Scientist: The target is bacterial methionine–tRNA ligase: MENKDTASEELIGIEDFSKIKLALAKVLDVEEVPKSDKLLKLEVKIGDEKRTILAGIKQYYNKEELIGKKILVVYNLKPRKMMGFESQGMVLALSDGENFSLIVPDKDVKDGTFAR

The starting binder is: GYSLEDGEEEIREEYEKIKKIAPPEQRERLSEILRAVEEGASADEIERLVDEFEEEFEGEHIFGYYANFIVLLREYVRMKREQ

Colleague: Every structure and binding outcome here is computed rather than measured.

Scientist: The first variant puts alanine in place of Tyr65 and serine in place of Glu75, in binder helix 4. Tyr65 has no steady contact, while Glu75 touches target Met83 and hydrogen-bonds to Ser36 and the Asp37 and Lys38 backbone. Is this a better binder?

Colleague: Yes, it is predicted to be far better, and becomes the baseline. Ser75 keeps target Ser36 and Met83, Ala65 makes no steady contact, and binder Met79 now meets target Lys35. Removing a negative charge near target Asp37 may help, but neither replacement is tested alone.

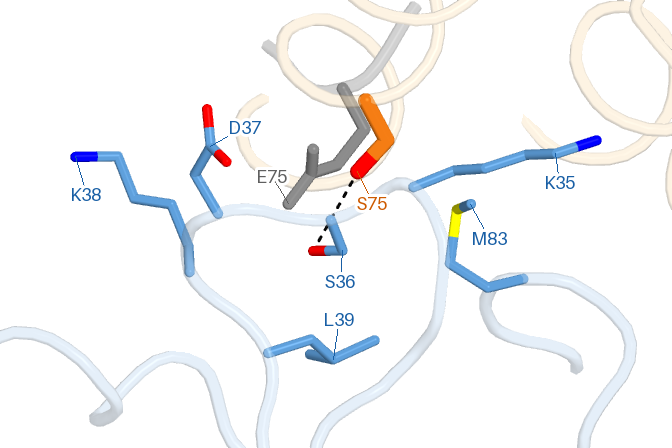
Serine in place of Glu75 near target Ser36, Asp37 and Met83, with the old side chain gray, the new orange and target residues blue. Each close-up shows one of several predicted models, with close polar atoms joined by dashes; some don't hold up in repeat predictions, and the text doesn't count them.

Scientist: In helix 1, Glu10 lies against target Lys81 to Met83 and hydrogen-bonds to the Met83 and Gly84 backbone, while Glu14 pairs with target Arg80. Would I regret ordering glutamine in place of Glu10 and valine in place of Glu14?

Colleague: Probably; predicted binding gets far worse. No reliable pose emerges, so new contacts are unknown. This basic stretch of the target plausibly prefers acidic partners.

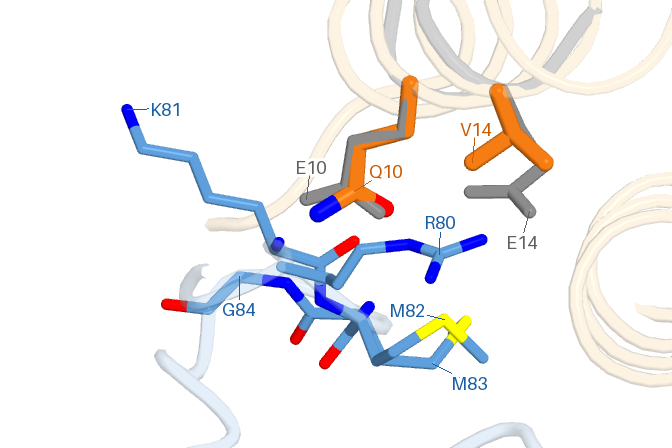
Glutamine and valine in place of Glu10 and Glu14, overlaid on the baseline pose beside target Arg80 to Gly84.

Scientist: Val71, in helix 4, rests on target Leu39 and Met82. Does isoleucine in its place outperform the baseline?

Colleague: Yes, in the predictions, and it is carried forward. Ile71 keeps both contacts and reaches target Lys38. Its extra carbon probably fills this hydrophobic patch better.

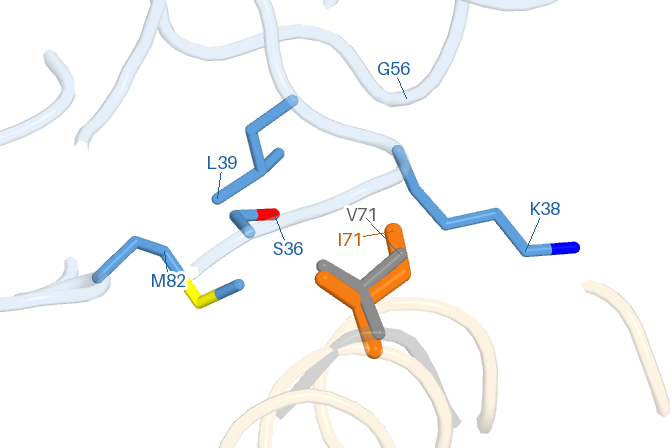
Isoleucine in place of Val71, near target Lys38, Leu39 and Met82.

Scientist: Glu14 pairs with target Arg80, and Ser75 now hydrogen-bonds to the target's Lys35 backbone and touches Met83. Do aspartate in place of Glu14 and tryptophan in place of Ser75 favor binding?

Colleague: They strongly disfavor it in the model. Asp14 loses the salt bridge, probably for lack of reach. Trp75 lies against target Lys35 and Met83 without the hydrogen bond. Either loss could matter.

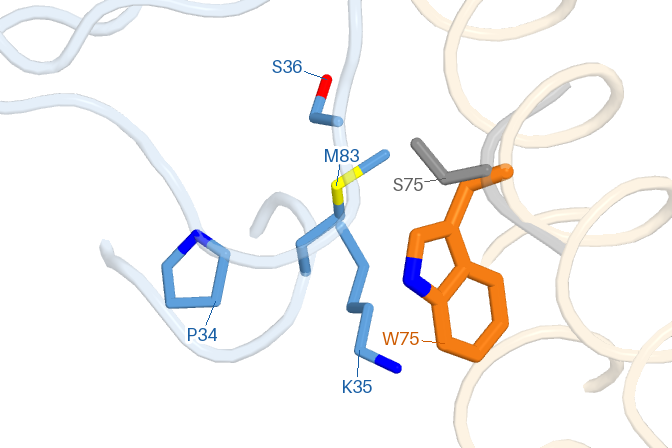
Tryptophan in place of Ser75, near target Lys35 and Met83.

Scientist: In helix 4, Arg78 and Met79 touch target Lys35, and Arg78 forms a salt bridge with target Asp37. With glutamine in place of Arg78 and glutamate in place of Met79, is affinity gained or lost?

Colleague: Predicted affinity falls sharply, and the binder cannot be placed with confidence. Removing the charge that pairs with Asp37 may contribute.

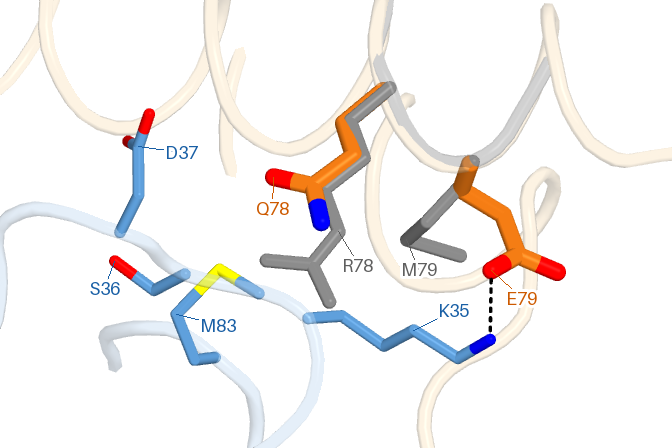
Glutamine and glutamate in place of Arg78 and Met79, with target Lys35 and Asp37.

Scientist: Lys17, in helix 1, sits against the similarly charged target Arg80, while Tyr76 in helix 4 has no steady contact. What do glutamate in place of Lys17 and histidine in place of Tyr76 do to the complex?

Colleague: They are predicted to strengthen it, and both join the baseline. Glu17 touches target Arg80 and forms a salt bridge with Lys78; His76 has no steady partner. Relief of charge repulsion is a likely reason, though histidine may contribute.

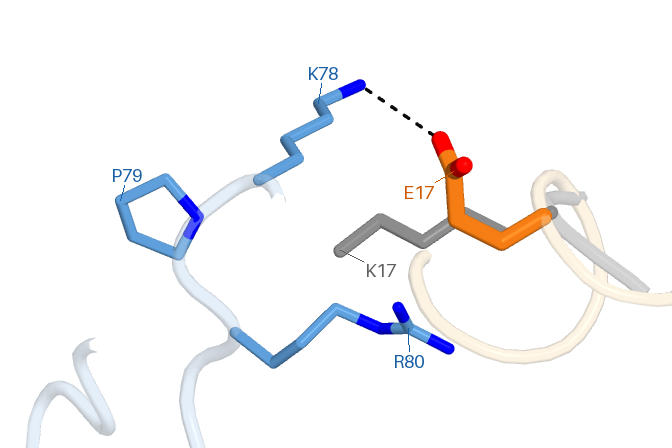
Glutamate in place of Lys17, near target Lys78 and Arg80.

Scientist: Glu14 and Arg78 pair with target Arg80 and Asp37, respectively. Is the binder better with glycine in place of Glu14 and proline in place of Arg78?

Colleague: No, it is predicted to be much poorer. Gly14 only grazes target Arg80, and Pro78 scarcely reaches target Lys35. Both original salt bridges go, and both new residues can destabilize helices.

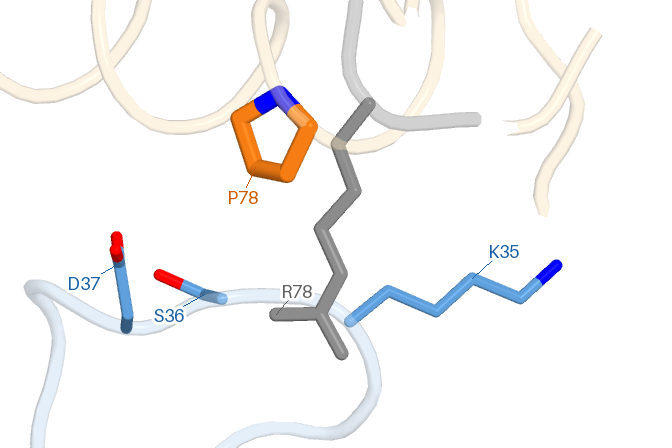
Proline in place of Arg78, near target Lys35 and Asp37.

Scientist: Ile71 now touches target Leu39 and Met82. Does tyrosine in its place outperform the baseline?

Colleague: No, it underperforms badly in the predictions. Tyr71 adds target Lys38 and Gly56, but binder Ser75 loses its hydrogen bond. The ring may be too bulky for the helix to sit well.

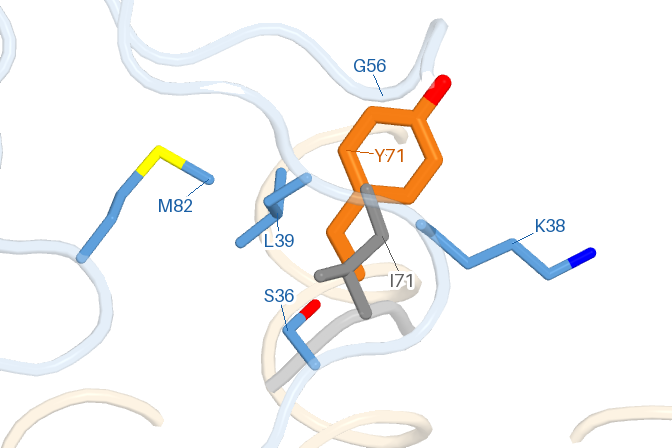
Tyrosine in place of Ile71, near target Lys38, Leu39, Gly56 and Met82.

Scientist: Glu10 holds the target's Met83 and Gly84 backbone, and Arg78 meets target Lys35 and Asp37. Would I regret aspartate in place of Glu10 and lysine in place of Arg78?

Colleague: Probably; computed binding gets worse. Asp10 keeps target Lys81 and the Met83 hydrogen bond, but loses Gly84 and the packing against both methionines. Binder Lys78 pairs with target Asp37 but misses Lys35. The charges are conserved, so reach and shape seem to matter.

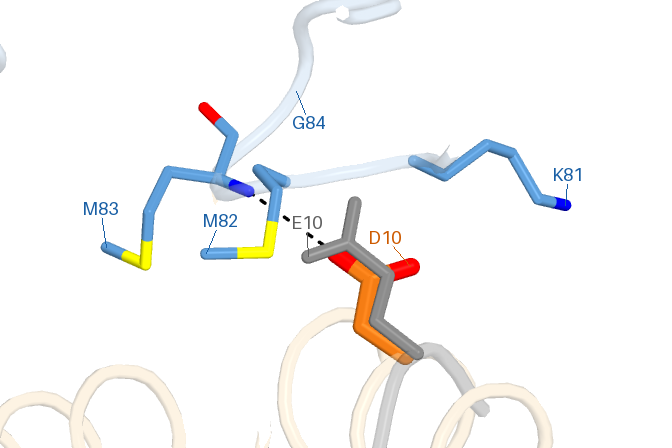
Aspartate in place of Glu10, near target Lys81 to Gly84.

Scientist: Glu17 contacts target Lys78 and Arg80. Does methionine in its place favor binding or disfavor it?

Colleague: Neither, the predictions suggest, so Glu17 stays. Met17 touches target Arg80 and gives up the salt bridge. Avoiding a positive charge here may matter more than forming an ion pair.

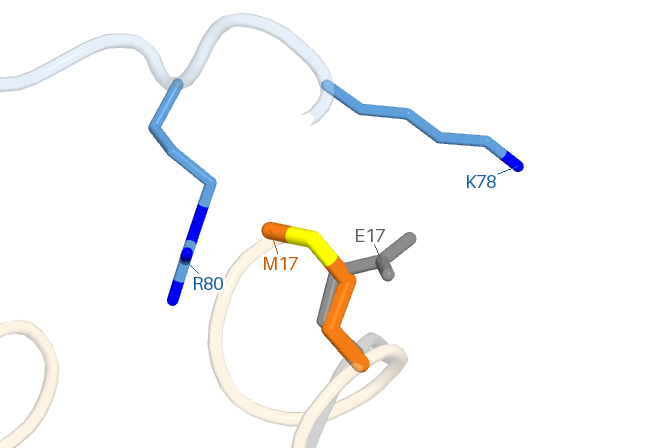
Methionine in place of Glu17, near target Lys78 and Arg80.

Scientist: In helix 4, Arg78 pairs with target Asp37, and Glu82 with target Lys35. Do histidine in place of Arg78 and arginine in place of Glu82 gain or lose affinity?

Colleague: They lose predicted affinity. His78 touches target Lys35 to Asp37 without a salt bridge, and Arg82 has no steady contact. The loss of complementary charges probably explains it.

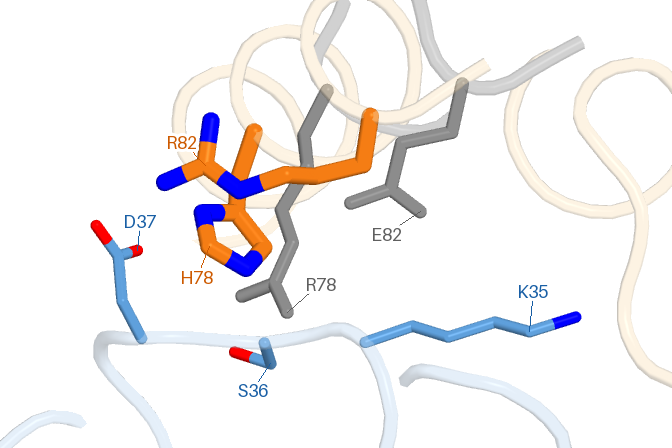
Histidine and arginine in place of Arg78 and Glu82, near target Lys35 to Asp37.

Scientist: Glu10 grips target Lys81 to Gly84, and Arg78 meets target Lys35 and Asp37. What do methionine in place of Glu10 and tyrosine in place of Arg78 do to the complex?

Colleague: They are expected to weaken it greatly, leaving no trustworthy pose. Methionine cannot reproduce glutamate's hydrogen bonds, nor tyrosine arginine's salt bridge, which may cost both helices an anchor.

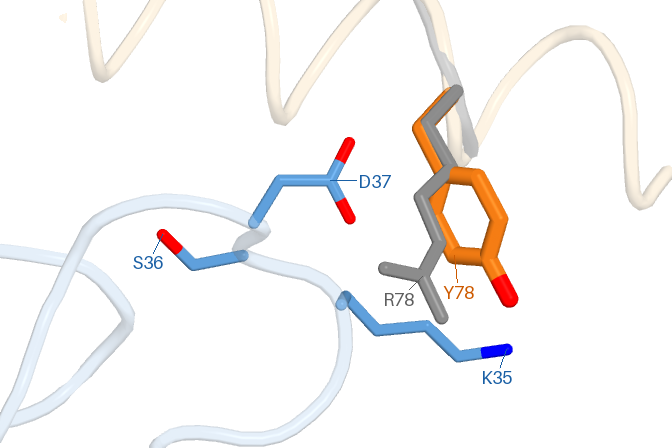
Tyrosine in place of Arg78, overlaid on the baseline pose beside target Lys35 to Asp37.

Scientist: Ile71 rests on target Leu39 and Met82. Does putting valine back in its place outperform the baseline?

Colleague: No, modelled binding is weaker. Val71 touches the same residues, so the contacts alone don't explain it; isoleucine presumably fits more snugly.

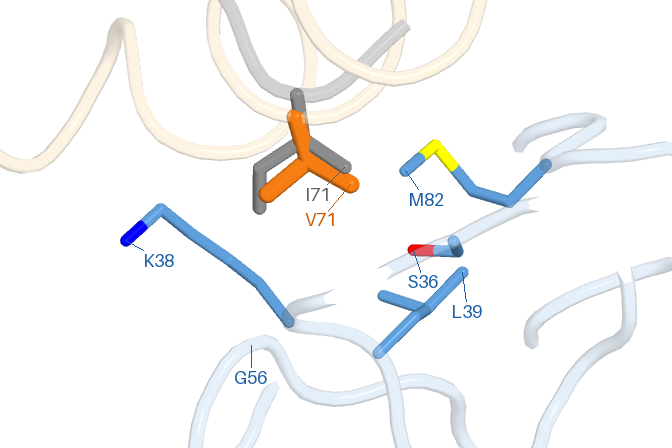
Valine in place of Ile71, near target Leu39 and Met82.

Scientist: Its neighbor Leu72 lies against target Met82 and Met83. Does tyrosine in place of Leu72 favor binding?

Colleague: It strongly disfavors predicted binding. Tyr72 keeps target Met82 and hydrogen-bonds to the Lys81 backbone, but loses Met83. Binder Glu17 also loses its salt bridge and its packing against target Arg80, suggesting that the ring disturbs the wider fit.

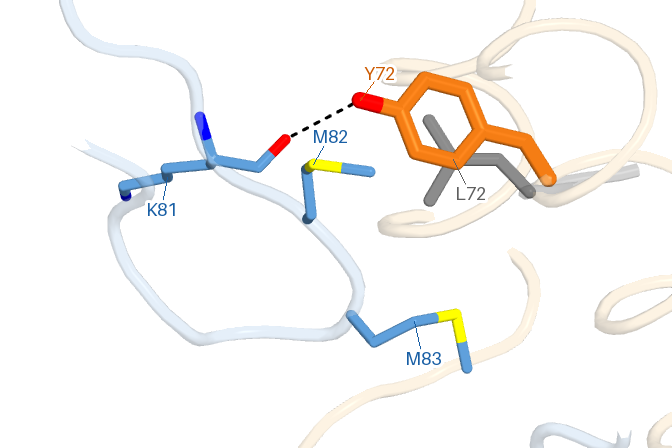
Tyrosine in place of Leu72, near target Lys81 to Met83.

Scientist: Asn68, in helix 4, touches target Met82, and Arg78 meets target Lys35 and Asp37. With glutamine in place of Asn68 and tryptophan in place of Arg78, is affinity gained or lost?

Colleague: Lost, in the model. The pose shifts: Gln68 meets target Leu77, while Trp78 touches target Val33 and Met83 and hydrogen-bonds to the Pro34 backbone. These gains apparently don't repay the lost salt bridge and Glu10's lost hold on the target methionines.

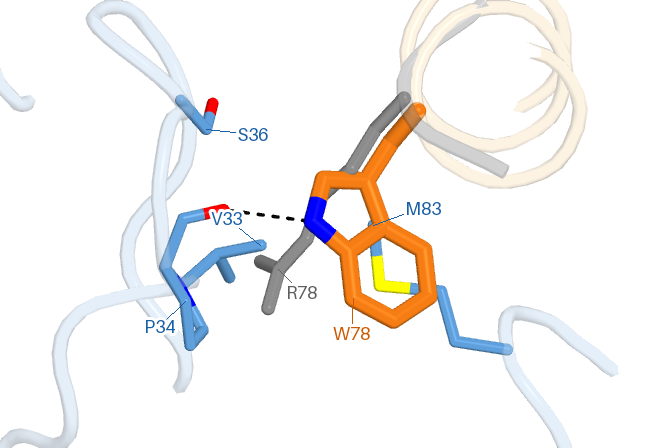
Tryptophan in place of Arg78 near target Val33, Pro34 and Met83, with the old binder overlaid on the new pose.

Scientist: Glu13, in helix 1, just brushes target Lys81, while Ser75 contacts target Met83 and the Lys35 backbone. Do aspartate in place of Glu13 and proline in place of Ser75 make a better binder?

Colleague: No, a poorer one is predicted. Asp13's backbone hydrogen-bonds to target Arg80, but Pro75 keeps only target Met83, and Ile71 loses target Met82. Proline may distort helix 4, though its effect isn't isolated.

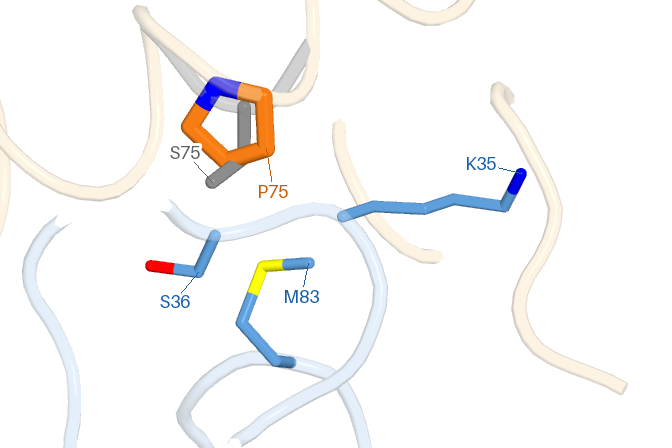
Proline in place of Ser75, near target Lys35, Ser36 and Met83.

Scientist: Which design ranks best overall?

Colleague: The one carrying Glu17, Ala65, Ile71, Ser75 and His76, predicted to bind far better than the start, with a confidently modelled interface: GYSLEDGEEEIREEYEEIKKIAPPEQRERLSEILRAVEEGASADEIERLVDEFEEEFEGEHIFGAYANFIILLRSHVRMKREQ

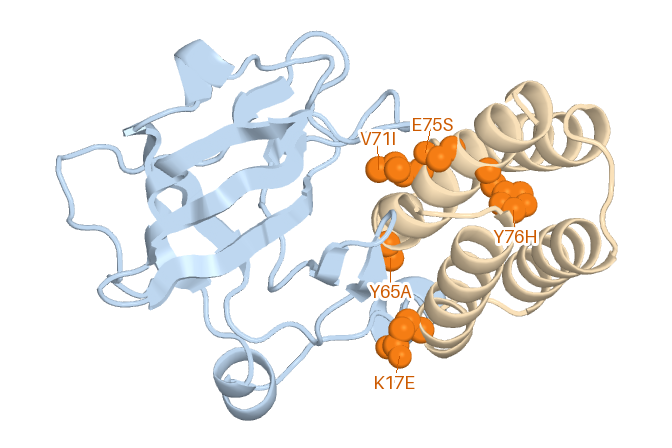
The final complex, with the target pale blue, the binder pale orange and side chains that differ from the start as orange spheres.

Scientist: What does this target want from a binder?

Colleague: On helix 1, the predictions favor glutamates at 10 and 14, reaching the target's Met83–Gly84 backbone and Arg80. Position 17 accepts glutamate or methionine, and probably should not be positive.

On helix 4, they favor Ile71 and Leu72 against the patch formed by target Leu39, Met82 and Met83. Tyrosine at either position is costly, and valine at 71 falls short. Facing the target's Lys35–Asp37 loop, they favor a small, polar Ser75, Met79 for packing, and Arg78 and Glu82 for salt bridges.

Variants that shorten the helix 1 glutamates, replace Arg78 or put proline or glycine in these helices all fare worse, although that evidence comes from paired replacements.